A nanobody against archaeal elongation factor 1-beta

The target, elongation factor 1-beta from Archaea: MGNVLVILRILPNSPDVDLDQLMERVKKTLPEKIVVREYKKEDMAFGLKSILVGLTMPDEEGYTETLEDKIRNVEGVEDITIENITRIL

The starting nanobody: QVKLQESGGGLVQPGESLTLSCAVSVRDINETGIGWYRQAPGKQREMVASIFGYDLTYYLDSVKGRFTVSRDNTKNTVKLQMNSLKPEDTAIYYCNADIYRGGKSQSYWGQGTQVTVSS

In silico complex, binder last:
Amino acid sequence: MGNVLVILRILPNSPDVDLDQLMERVKKTLPEKIVVREYKKEDMAFGLKSILVGLTMPDEEGYTETLEDKIRNVEGVEDITIENITRIL
Amino acid sequence: QVKLQESGGGLVQPGESLTLSCAVSVRDINETGIGWYRQAPGKQREMVASIFGYDLTYYLDSVKGRFTVSRDNTKNTVKLQMNSLKPEDTAIYYCNADIYRGGKSQSYWGQGTQVTVSS
């Protein structure tokens, strides 16, 4: 049984969304075993911003779908994209 | 196929520093997650540090604050600065590239470089 490091990008639905507040909402919706480790705010084209998030979770079936479903339903989230999944151990 | 080549390992005393370097043959290293793993004899290989886009990083708790991973996109290299080395850090250190496409990961590994911290 191991853990994975997941890198995902969150696209907010408005340039006016407070990205730190958005991440607090994201953290609250996630199950206990999915832990946000770090995130960075990044500039996109045309003045838009997104969040690149690194988190850890169990390497078990269903966790990826749970992660995606939970985050997509957070207020202020337009979309998410998984950029990388890699084994920690 | 991605090729990785580690360098910079060696024998040092506790408290000393080493810098490992990984040359990575990919078109855009900035979009590729690059990690350093280590494996001591009789133990499982473990992720030590990783770097991703926008210099998002991850560190194993026992090395956090002592090790720093960094990327040079112009040279397609990733470096691991290892400070305050301890005998417990003795291991073969591997560079790894994980390329995630279409919901699947493909891992590429270097040959490894030995780091020995003698007591």

The site lay mostly on the target's strands, where hydrophobic Leu5, Ile7 and Leu52 were flanked by a charged stretch, Arg37 to Glu42, and by the run from Ile82 to Leu89. The binder reached it with CDR2, CDR3 and framework residues, numbered here sequentially rather than by an antibody scheme. All structures and binding effects described were computed, not measured.

The first trial was Thr32Asn, in CDR1, where threonine had no steady contact with the target. The variant was predicted to have lower affinity. Asparagine only grazed target Asn84. Binder Asp55 met target Lys40 and binder Asp61 paired with target Arg37, while binder Tyr54 left target Glu42. These changes did not clearly explain the loss.

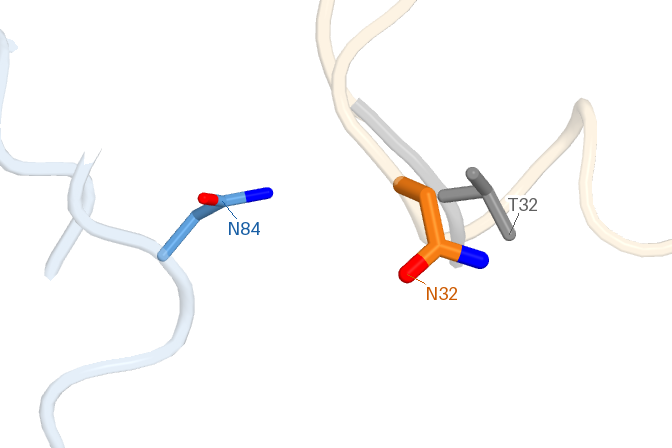
Thr32Asn beside target Asn84, with the old side chain in gray, the new one in orange and the target in blue. Throughout, dashed lines are the polar contacts of just the one model drawn; some don't hold up in repeat predictions, and the text doesn't count them.

Phe52Val altered a CDR2 ring that lay against target Leu5, Ile7 and Asn84. It was expected to weaken the complex. Valine touched target Leu5 and Thr86, the binder shifted, and framework Tyr37 and Met47 lost hydrogen bonds to the target backbone. That displacement probably cost more than the new contacts returned.

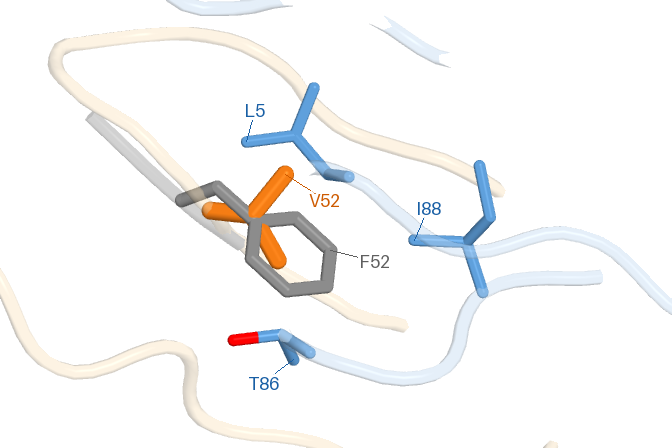
Phe52Val with target Leu5, Thr86 and Ile88, the old binder superimposed on the new pose.

Asp55Gln replaced a CDR2 aspartate that only brushed target Glu38 and Lys40. Following the mutation, predicted binding was enhanced, and the variant became the current lead. Glutamine rested on target Lys40 and hydrogen-bonded to Glu42, while binder Phe52 exchanged target Leu5 for Leu52 and Glu83. Removing a negative charge near two glutamates may have helped.

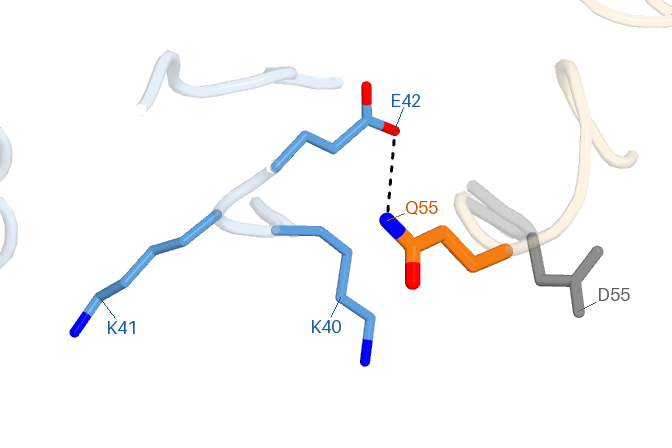
Asp55Gln with target Lys40, Lys41 and Glu42.

Phe52Leu changed the ring that now contacted target Ile7, Leu52, Glu83 and Asn84. In silico, it looked like a large downgrade. No reliable pose emerged, leaving no contacts to interpret, but hydrophobicity alone seemed insufficient here.

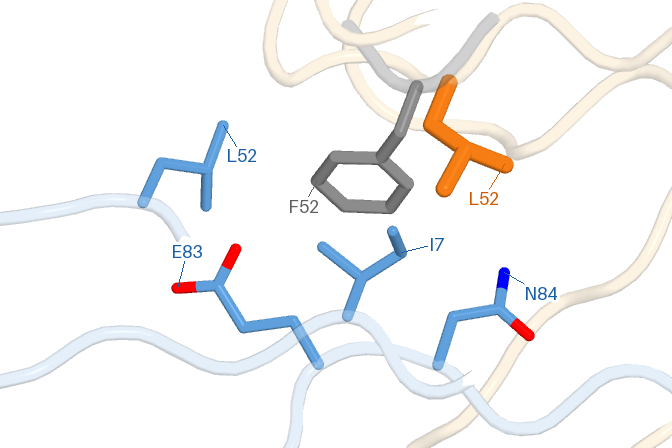
Phe52Leu with target Ile7, Leu52, Glu83 and Asn84.

Phe52Ser removed the same ring from those four partners. The predicted affinity was much lower. Serine scarcely reached target Leu52, and binder Tyr37 lost its hydrogen bond to target Thr86. So short a side chain may have left the patch poorly covered.

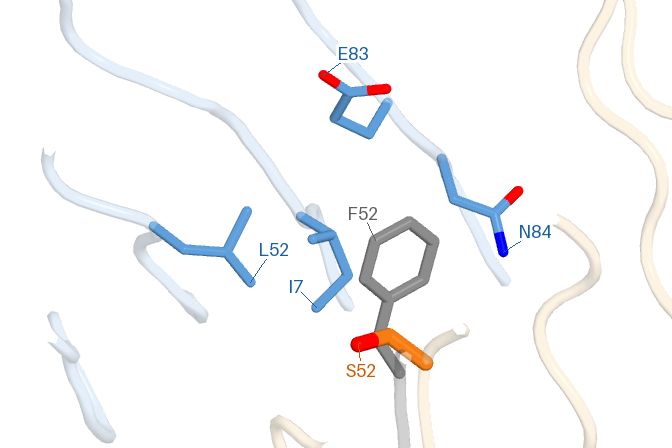
Phe52Ser with target Ile7, Leu52, Glu83 and Asn84.

Tyr100Met exchanged a CDR3 tyrosine that lay along target Ile82, Glu83, Asn84 and Ile85. It was expected to weaken the complex greatly. Methionine kept only faint contact with target Glu83 and Asn84, suggesting that its slender, flexible chain did not settle on the strand.

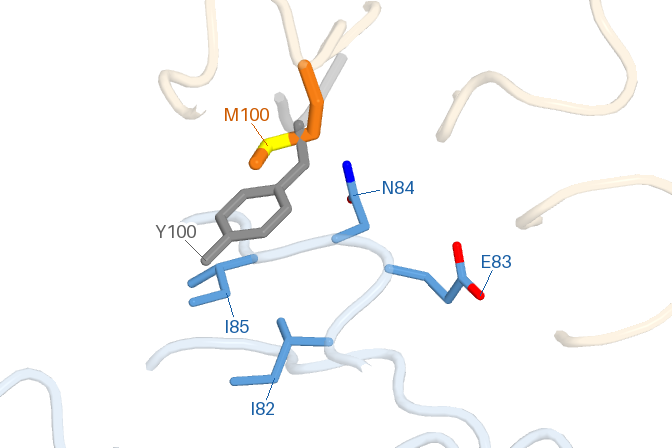
Tyr100Met with target Ile82, Glu83, Asn84 and Ile85.

Ser105Asn altered a CDR3 serine hydrogen-bonded to the backbone of target Ile85. Modelled binding was reduced. Asparagine hardly touched that residue, and losing the bond was the likely cost, although the backbone of binder Asp98 gained one to target Asn84.

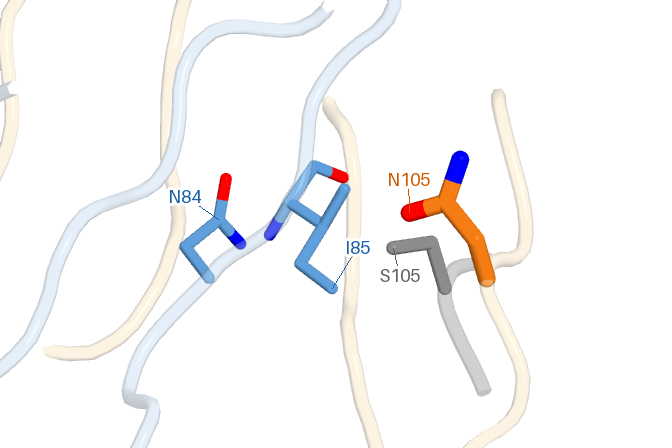
Ser105Asn with target Asn84 and Ile85.

Phe52Gln put an amide in place of the ring against target Ile7, Leu52, Glu83 and Asn84. The calculation pointed to a downgrade. Glutamine retained target Ile7 and hydrogen-bonded to Asn84, while binder Tyr58 lost target Thr56. One polar bond apparently did not repay the lost packing.

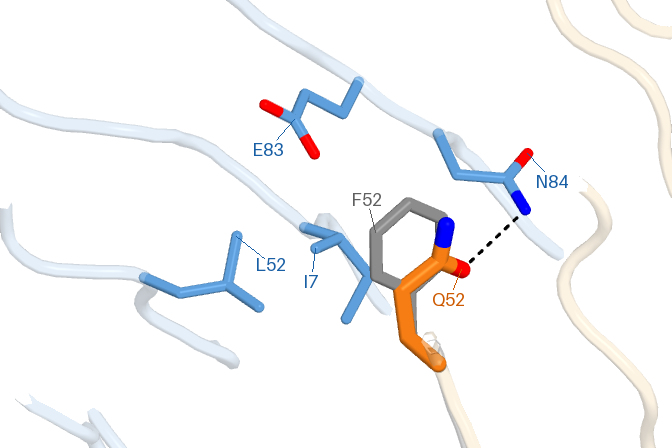
Phe52Gln with target Ile7, Leu52, Glu83 and Asn84.

Asp98His replaced a CDR3 aspartate that touched and hydrogen-bonded to target Thr86. The change was predicted to raise affinity and was carried into the current lead. Histidine still lay against target Thr86, bonded through its backbone to Asn84, and bonded to the backbone of Ile85, which binder Ser105 released. Closer pairing with this strand, and one less negative charge facing an acidic target, were plausible reasons.

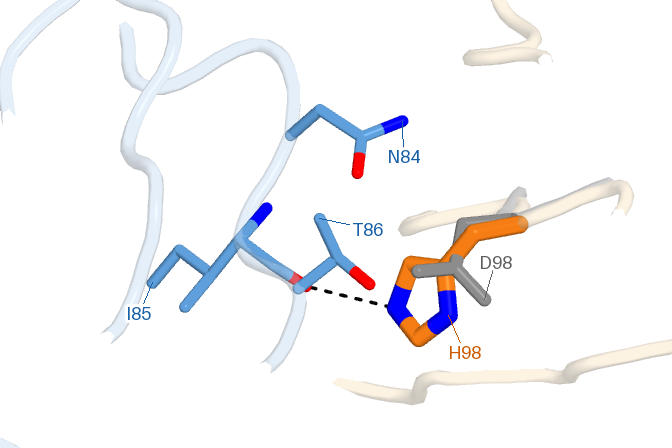
Asp98His with target Asn84, Ile85 and Thr86.

Ser105Trp changed the serine that by then only skimmed target Ile85. A much weaker complex was expected. The variant had no dependable pose, so the cause was uncertain, though the bulky indole may have lacked room beside the strand.

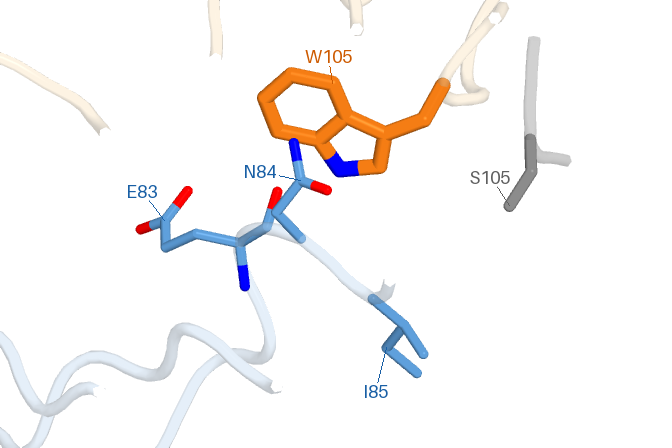
Ser105Trp with target Glu83, Asn84 and Ile85, the variant superimposed on the earlier design's pose.

Gly33Leu added a side chain in CDR1, where glycine had made marginal contact with target Asn84. Predicted binding was enhanced, and the mutation joined the other two in the current lead. Leucine packed against target Leu5, Asn84 and Thr86, probably filling space that glycine had left empty.

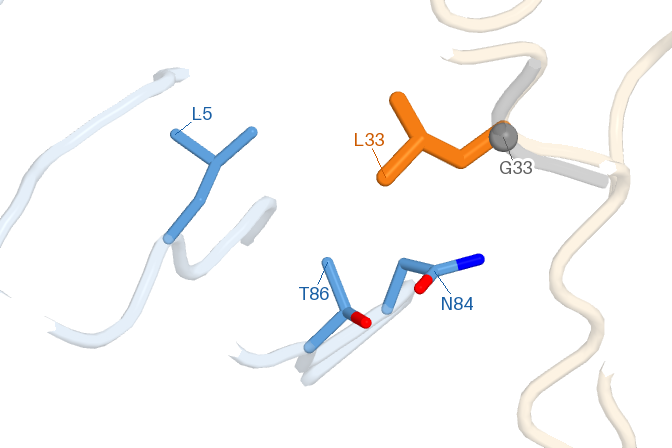
Gly33Leu with target Leu5, Asn84 and Thr86.

Phe52Asn was tried on this new background, where the ring still met target Ile7, Leu52, Glu83 and Asn84. In silico, it looked about even, and the current lead stood. Asparagine barely reached target Ile7 and Leu52, but binder Leu33 moved from target Leu5 to Ile7, and binder Tyr54 engaged target Lys40 and Leu52. These neighbors may have compensated, so the ring was not indispensable in this setting.

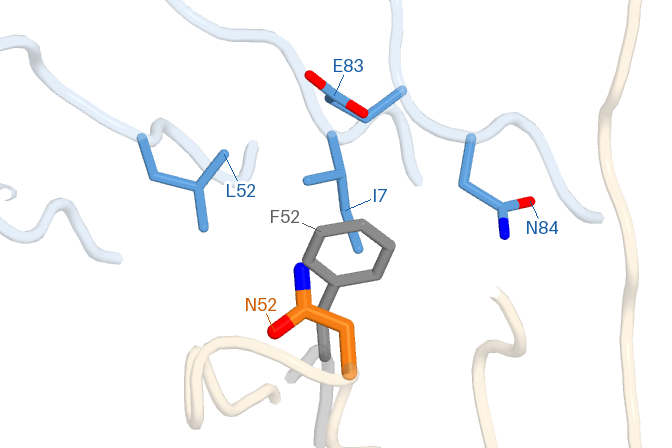
Phe52Asn with target Ile7, Leu52, Glu83 and Asn84.

Tyr100Leu replaced the tyrosine spanning target Ile82 to Ile85. The mutation was predicted to be roughly neutral and was not kept. Leucine held target Ile82, Glu83 and Asn84, losing only Ile85. Coverage of the strand seemed to matter more than aromaticity, although leucine and methionine were tried on different backgrounds.

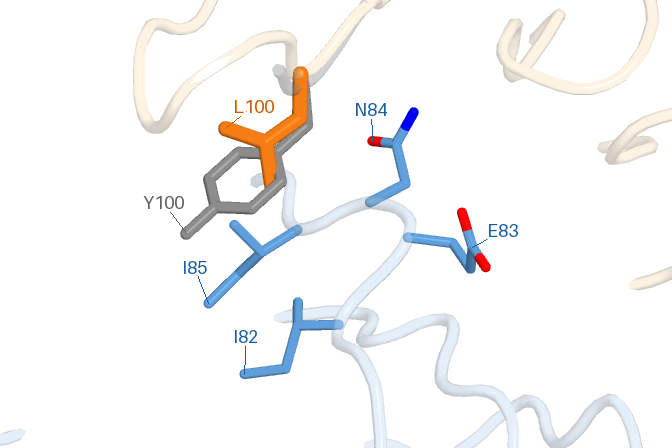
Tyr100Leu with target Ile82, Glu83, Asn84 and Ile85.

Phe52Tyr added a hydroxyl to the ring facing target Ile7, Leu52, Glu83 and Asn84. It was expected to leave the complex about as stable, and phenylalanine stayed. Tyrosine preserved all four contacts and hydrogen-bonded to target Glu83, a bond that perhaps only replaced those made with water.

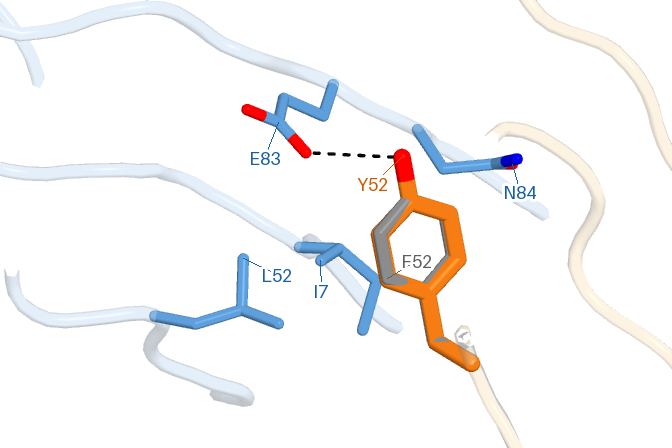
Phe52Tyr with target Ile7, Leu52, Glu83 and Asn84.

Leu56Ile moved the branch point of a CDR2 side chain touching target Ile7, Glu38, Tyr39, Leu52 and Val53. Computed binding was reduced. Isoleucine gained target Lys40 but lost Ile7 and Val53, suggesting that branching nearer the backbone kept it from the hydrophobic part of the site.

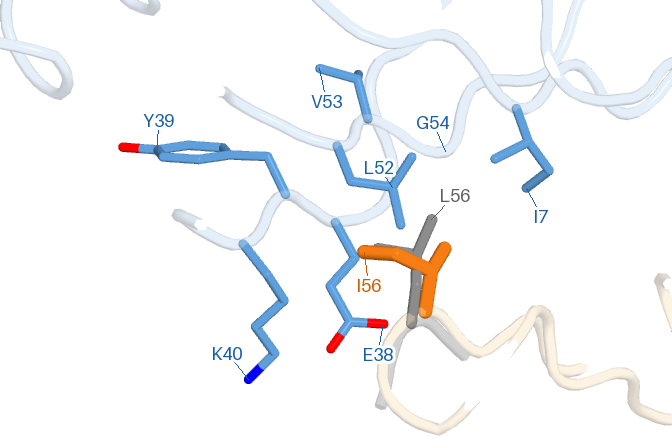
Leu56Ile with target Ile7, Glu38, Tyr39, Lys40, Leu52, Val53 and Gly54.

Gln55Gly removed a side chain that by then only rested on target Lys40. The calculation showed little difference, and glutamine was retained. Glycine merely grazed target Glu38 and Lys40, which suggested that the earlier gain owed more to removing aspartate than to glutamine's own contacts.

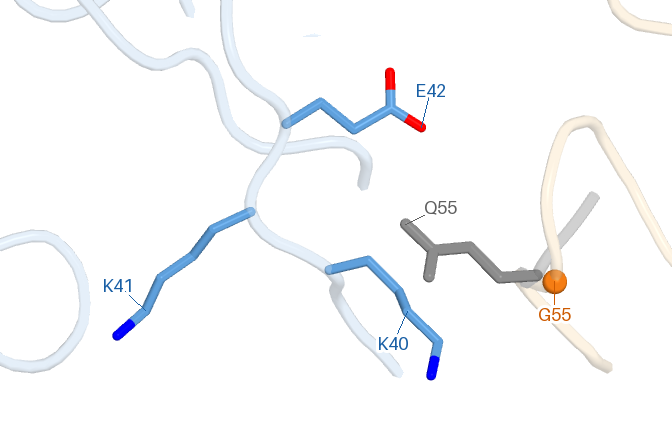
Gln55Gly with target Lys40, Lys41 and Glu42.

The best design was Gly33Leu/Asp55Gln/Asp98His, with a confidently modelled interface and predicted binding far better than at the start.

Its sequence: QVKLQESGGGLVQPGESLTLSCAVSVRDINETLIGWYRQAPGKQREMVASIFGYQLTYYLDSVKGRFTVSRDNTKNTVKLQMNSLKPEDTAIYYCNAHIYRGGKSQSYWGQGTQVTVSS

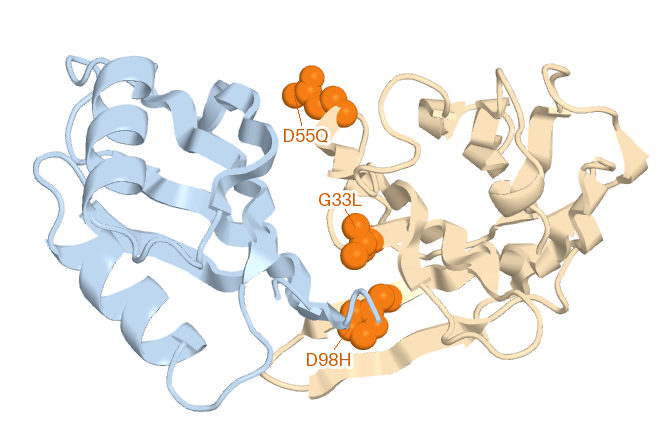
The final complex, with the target in pale blue, the binder in pale orange and the side chains that differ from the start as orange spheres.

The predictions favored a binder that covered the target's hydrophobic patch and hydrogen-bonded along the strand beside it. Binder position 33 favored leucine over glycine against target Leu5, and position 56 favored leucine over isoleucine for reaching target Ile7 and Val53. Position 52 was well served by phenylalanine or tyrosine, with asparagine tolerated in a design carrying Leu33 and His98. Along target Ile82 to Thr86, the models favored histidine at binder position 98, tyrosine or leucine at 100, and a small serine at 105. Position 55 did well with uncharged glutamine or glycine.

Binder Tyr37, Met47 and Tyr58, never varied, held the region around target Ile88, and binder Asp61 formed a salt bridge with target Arg37. The predictions argued against aspartate at binder positions 55 and 98, asparagine at 32, methionine at 100, asparagine or tryptophan at 105, and valine, leucine, serine or glutamine at 52.